Interviewer: A phenylalanine on a helix marks this site on the protein component of ribonuclease P from Bacillota.

The target is: MEKKGRITKNSEYQQVFQHGKSVASRGLVLIMLKNNANGNRTGFITSKKIGNAVIRNRVKRLLRETYKMYAADLATGYDLVFVARRPAAGFDFKQAAAEMRRVLQRGGLFTV

The starting minibinder is: MLSKEEKKEQYEAFFDALEAMAELQLESGEDRESVFRKVRKVFRRFQRSGFFTGFDPDELFAEFFTEVDDLLS

Computed backbone of the complex, before any changes:
Amino acid sequence: MEKKGRITKNSEYQQVFQHGKSVASRGLVLIMLKNNANGNRTGFITSKKIGNAVIRNRVKRLLRETYKMYAADLATGYDLVFVARRPAAGFDFKQAAAEMRRVLQRGGLFTV
Amino acid sequence: MLSKEEKKEQYEAFFDALEAMAELQLESGEDRESVFRKVRKVFRRFQRSGFFTGFDPDELFAEFFTEVDDLLS
Repeated sequence: MEKKGRITKNSEYQQVFQHGKSVASRGLVLIMLKNNANGNRTGFITSKKIGNAVIRNRVKRLLRETYKMYAADLATGYDLVFVARRPAAGFDFKQAAAEMRRVLQRGGLFTV
Repeated sequence: MLSKEEKKEQYEAFFDALEAMAELQLESGEDRESVFRKVRKVFRRFQRSGFFTGFDPDELFAEFFTEVDDLLS
């Protein structure tokens, strides 16, 4: 099961939004907050305006899958919240991967 | 220095994120007033950091809050 390293509580999301740094691209927002742990935790959220439940779940799955492509290359010790914006509803995998890379780079998270 | 149009686009991305957070918390069962208090708290934190320089933050928040209220009603 791949639930390890996920943000699950509303209070944890609130802390990231309240204290975190945000960066954005056309289809994606990243809010990031340094934690006091040895790893990264992630949350993936959408709003109802991007589509119905099928579309929203597909987008969340795309974001999780593309995040995994880059995860080993990132600095650790952050809570990371990814918010899909309306253009994400139309992403294929390649587009989602490019947007994920872009916000991770804008956040300064790549170690190399 | 960002243009007024570029700043507005950054604000829209930020408000998309706040709306998504509000919806997440409502779907988990938090009451509407509690969610709005949390959204306002996040907005005021960004206001205090100067994020909205060049715009009236109370007008921006009122416009955003009306849209969220309509969406979540």

What surrounds that ring?

Designer: Target Phe17 lies between binder helices 1 and 2, with strand residues Val29 and Val83 nearby and basic Lys49 and Arg85 further out. All structures and outcomes here are predictions, with no measured affinities behind them.

Interviewer: Is the methionine 21 to leucine mutant worse at binding than the starting design?

Designer: No, it is predicted to be better, and becomes the current lead. On helix 1, methionine touches target Phe17, while leucine also reaches Tyr13. Its branched, less flexible side chain probably fits the two rings more snugly.

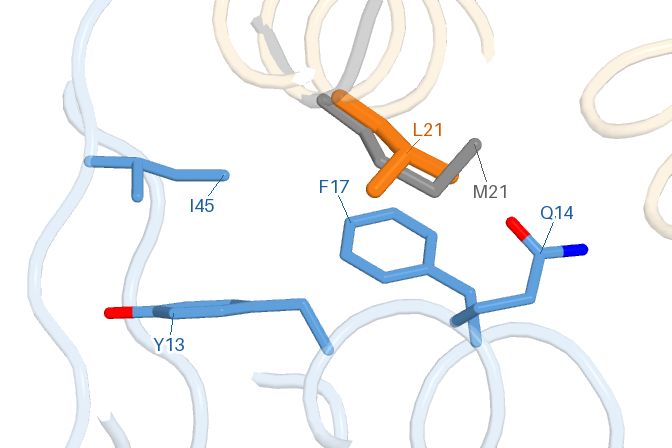
Methionine 21 to leucine near target Tyr13 and Phe17, with the old side chain gray, the new orange and target residues blue. In every panel, a dashed line is a polar contact in that particular model; the text counts only contacts that most of the models share.

Interviewer: Explain what alanine 17 to tyrosine does to binding.

Designer: It severely impairs predicted binding. This helix 1 alanine nestles against target Phe17, Val29 and Val83. Tyrosine hydrogen-bonds to the Phe17 backbone and reaches Ser22 and Ile31, but leaves Val83, and binder Leu21 loses target Tyr13. The ring seems too large to let the helix settle.

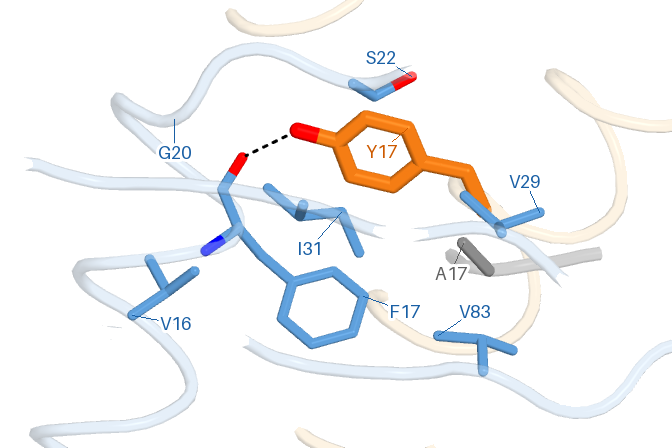
Alanine 17 to tyrosine among target Phe17, Ser22, Val29, Ile31 and Val83.

Interviewer: Would leucine 24 to alanine, glutamine 25 to methionine and lysine 38 to methionine disrupt binding?

Designer: Yes, the model has it weakening. Both methionines touch target Gln14, but without the earlier hydrogen bonds. Binder positions 24 and 21 both lose target Tyr13, and uncovering that ring may be the cost.

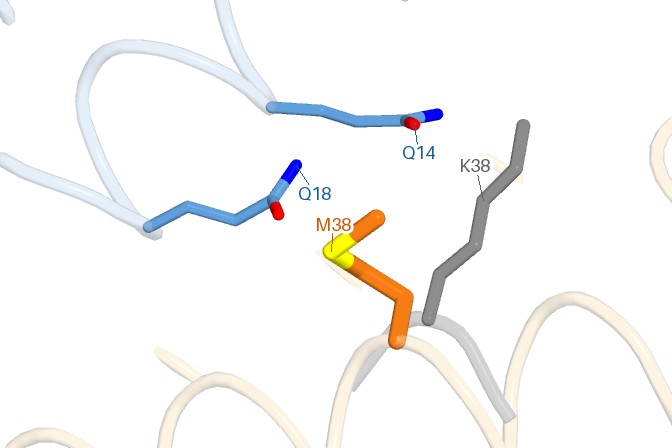
Lysine 38 to methionine beside target Gln14 and Gln18.

Interviewer: Are alanine 20 to leucine, glutamate 23 to aspartate and phenylalanine 46 to methionine bad news?

Designer: Yes, very bad in the prediction, which finds no reliable binding arrangement. In the current lead, Ala20 meets target Ile45, Glu23 hydrogen-bonds to the target's Lys48 backbone, and Phe46 touches target Ser22. Leucine may crowd, or aspartate fall short.

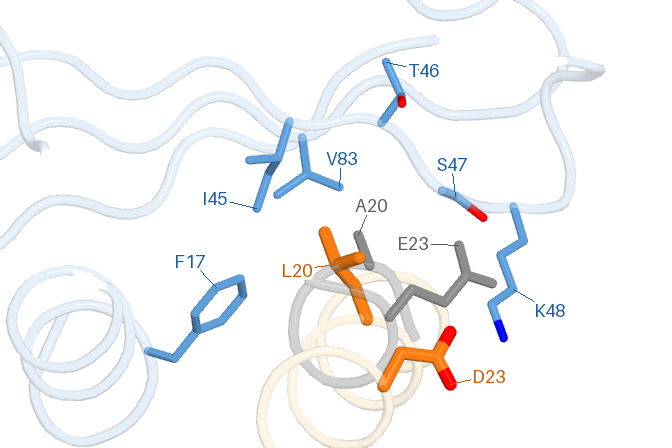
Alanine 20 to leucine and glutamate 23 to aspartate near target Ile45, Ser47 and Lys48.

Interviewer: What are glutamate 12 to arginine, alanine 17 to histidine and glutamate 19 to tyrosine likely to do?

Designer: Likely diminish binding sharply. Position 12 only grazes target Arg85 either way, and Tyr19 trades a salt bridge with target Lys49 for packing. His17 gains hydrogen bonds but abandons target Val29 and Val83, again suggesting crowding.

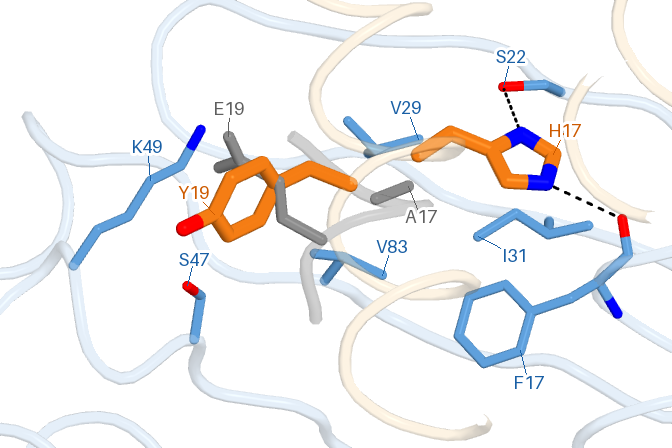
Alanine 17 to histidine and glutamate 19 to tyrosine near target Phe17, Ser22 and Lys49.

Interviewer: Do glutamate 19 to isoleucine, glutamine 25 to methionine and glutamate 27 to alanine strengthen the hold?

Designer: Yes, predicted binding strengthens, making this the current lead. Ile19 gives up the salt bridge to target Lys49, and Ala27 a faint touch on Lys48. Met25 rests against target Gln14, whose hydrogen bond passes to binder Glu30, while binder Glu23 gains one to target Ser47. These may compensate, but no single substitution can take the credit.

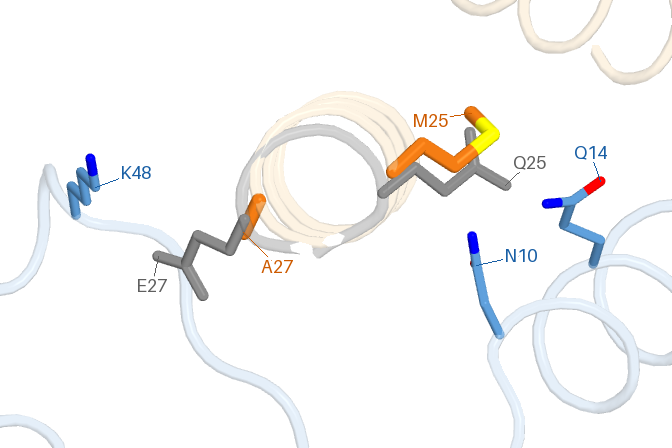
Glutamine 25 to methionine and glutamate 27 to alanine near target Asn10, Gln14 and Lys48.

Interviewer: Is the mutant with alanine 13 to valine, alanine 17 to methionine and phenylalanine 46 to tyrosine worse than the current lead?

Designer: Yes, far worse, as modelled. Val13 moves from target Arg85 to Ala24 and Val29, Met17 swaps the target's two valines for Ile31, and Tyr46 keeps little of the packing on target Ser22. Enlarging two alanines on one face may lift helix 1.

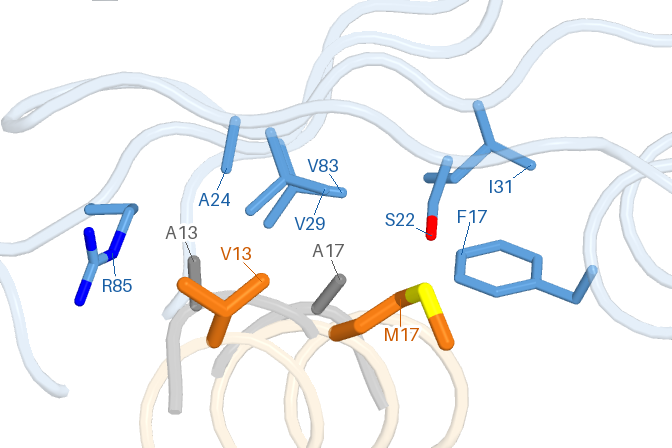
Alanine 13 to valine and alanine 17 to methionine near target Phe17, Val29 and Arg85.

Interviewer: Explain what alanine 17 to methionine, valine 42 to isoleucine and aspartate 56 to asparagine do.

Designer: They greatly impair computed binding. Loop position 56 has no lasting target contact, and Ile42 on helix 2 keeps valine's partners, target Phe17 and Gln18. Met17 exchanges target Val83 for Ile31, so even a flexible side chain looks too large.

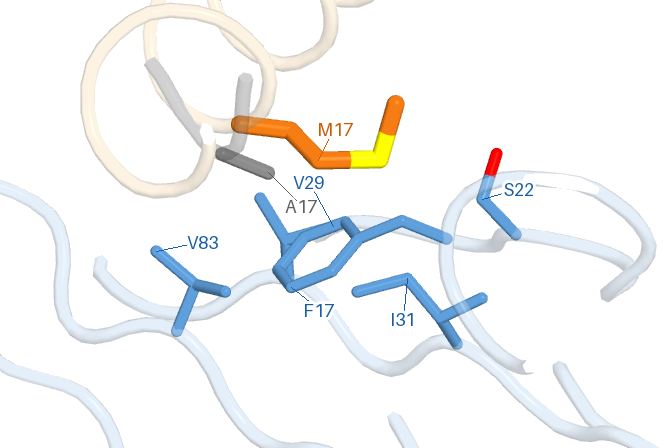
Alanine 17 to methionine among target Phe17, Val29, Ile31 and Val83.

Interviewer: Would lysine 8 to glutamine, glutamine 10 to arginine and phenylalanine 36 to arginine disrupt binding?

Designer: No, they enhance predicted binding, and all three enter the current lead. None of the new residues steadily touches the target, and position 10 even loses its hydrogen bond to the target's Ala24 backbone. The contacts don't explain this gain.

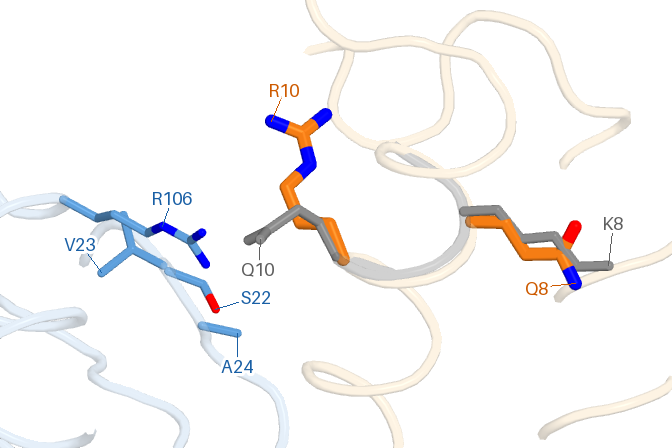
Glutamine 10 to arginine and lysine 8 to glutamine, with target Ser22, Val23 and Ala24.

Interviewer: Are glutamate 12 to asparagine, alanine 17 to methionine and valine 42 to isoleucine bad news?

Designer: Yes, the predicted loss is large. Positions 12 and 42 keep their partners. Met17 again leaves target Val83, and binder Leu18, Ala20 and Leu21 each lose a contact, as though the helix were displaced.

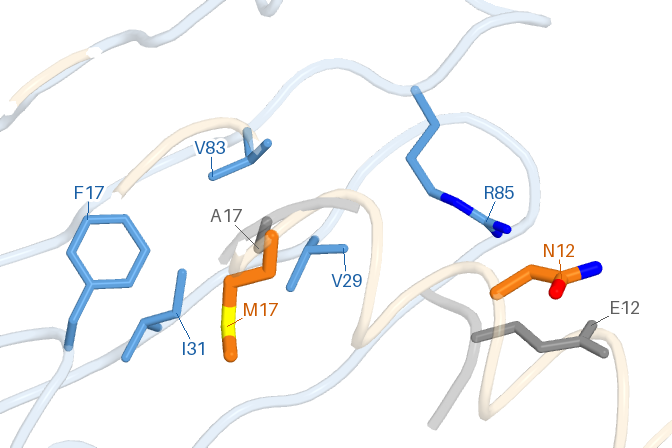
Alanine 17 to methionine and glutamate 12 to asparagine near target Phe17, Val83 and Arg85.

Interviewer: What are alanine 13 to valine, lysine 38 to methionine and valine 42 to isoleucine likely to do?

Designer: Likely diminish binding greatly. Met38 cannot keep lysine's hydrogen bond to target Gln14, while Ile42 keeps its partners. Val13 shifts from target Arg85 to Ala24 and Val29, and the unchanged binder Ala17 loses both target valines, suggesting a wedge.

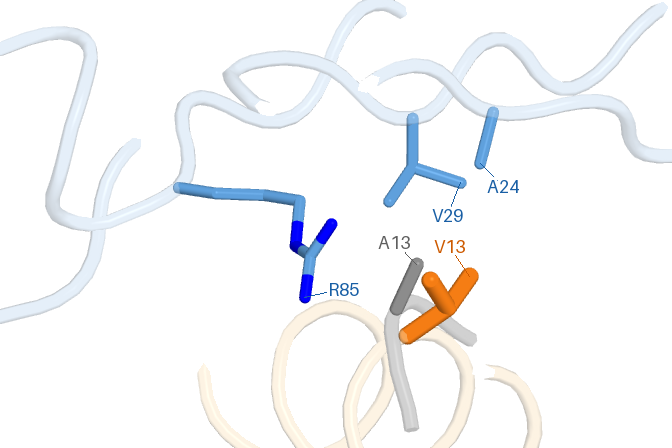
Alanine 13 to valine near target Ala24, Val29 and Arg85.

Interviewer: Does serine 28 to alanine strengthen the hold?

Designer: No, predicted binding stays roughly where it was, and the current lead keeps serine. Removing this helix 1 hydroxyl turns a hydrogen bond with target Asn10 into a faint touch, so that bond seems to contribute little.

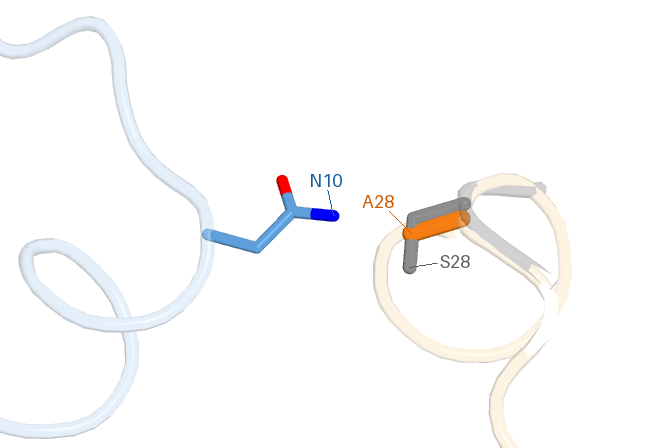
Serine 28 to alanine beside target Asn10.

Interviewer: Is the mutant with only alanine 13 to valine worse than the current lead?

Designer: Yes, it is computed to be far worse, so this substitution suffices alone. Valine again leaves target Arg85 for Ala24 and Val29, while binder Ala20 loses its packing, and Glu23 its hydrogen bond, with target Ser47. Two extra methyl groups apparently unsettle the helix turns away.

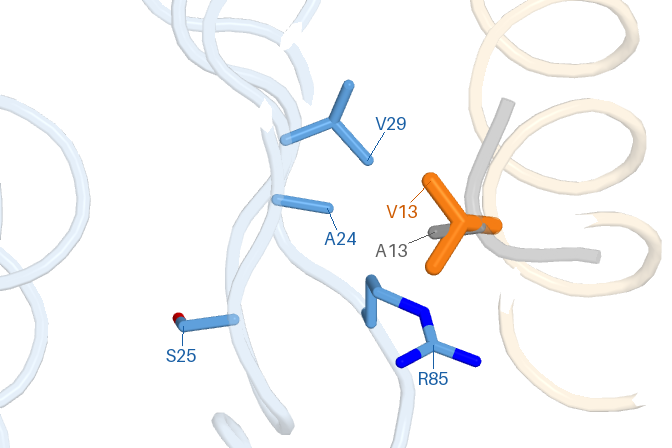
Alanine 13 to valine near target Ala24, Ser25, Val29 and Arg85.

Interviewer: Explain what alanine 13 to tyrosine, isoleucine 19 to serine and lysine 38 to leucine do.

Designer: They badly impair modelled binding. Ser19 only brushes target Lys49, where isoleucine packs, and Leu38 forfeits the hydrogen bond to target Gln14. Tyr13 keeps target Arg85 and adds Ala24 and Val29, which suggests that bulk, more than losing Arg85, is the trouble here.

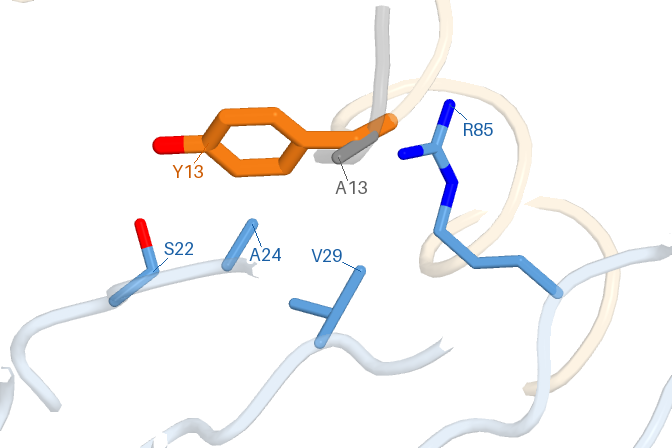
Alanine 13 to tyrosine near target Ala24, Val29 and Arg85.

Interviewer: Would glutamate 12 to aspartate, alanine 17 to arginine and lysine 38 to arginine disrupt binding?

Designer: Yes, severely, by prediction. Asp12 still grazes target Arg85, and Arg38 preserves the bond to target Gln14. Arg17 hydrogen-bonds to the target's Ser22 and the Phe17 and Gly20 backbones, but leaves both valines. Polar bonds seem unable to replace alanine's close fit.

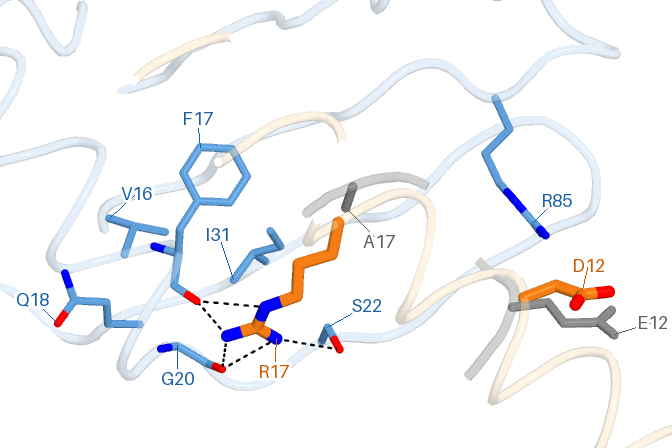
Alanine 17 to arginine and glutamate 12 to aspartate near target Phe17, Gly20, Ser22 and Arg85.

Interviewer: Are aspartate 16 to tryptophan, leucine 21 to isoleucine and glutamate 23 to threonine bad news?

Designer: Yes, binding is predicted to be far worse, with no trustworthy placement of the binder. Tryptophan cannot make aspartate's salt bridges to target Lys49 and Arg85, isoleucine reshapes the contact with target Tyr13 and Phe17, and threonine may not reach target Ser47 and Lys48. Any could be responsible.

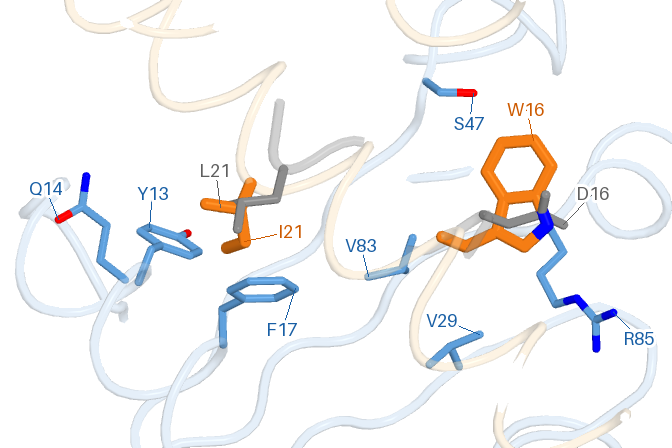
Aspartate 16 to tryptophan and leucine 21 to isoleucine near target Tyr13, Phe17 and Arg85.

Interviewer: Which design is best overall?

Designer: The one carrying Gln8, Arg10, Ile19, Leu21, Met25, Ala27 and Arg36, predicted to bind far better than the start, with a confidently modelled interface.

Its sequence is: MLSKEEKQERYEAFFDALIALAELMLASGEDRESVRRKVRKVFRRFQRSGFFTGFDPDELFAEFFTEVDDLLS

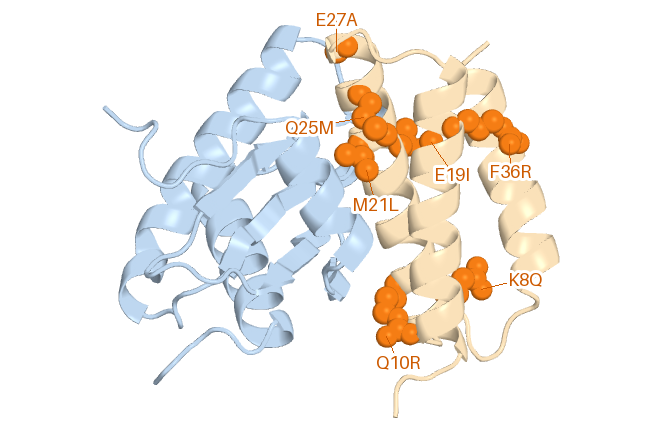
The final complex, with the target pale blue, the binder pale orange and side chains that differ from the start as orange spheres.

Interviewer: What does this target want from a binder?

Designer: The predictions favor a helix lying close, with alanine at binder positions 13 and 17, and perhaps 20. They favor leucine at 21 against target Tyr13 and Phe17, with binder Leu24 and Val42 also covering those rings.

Around that core, the best model uses Asp16 to pair with target Lys49 and Arg85, Glu23 to bond to target Ser47 and the Lys48 backbone, and Lys38 to bond to target Gln14. These are less certain, since they change only alongside other substitutions. Position 19 tolerates losing its acid, and 28 its hydroxyl.

Above all, avoid bulk at 13 and 17: every mutant enlarging either is predicted to be far worse, whatever new contacts it makes.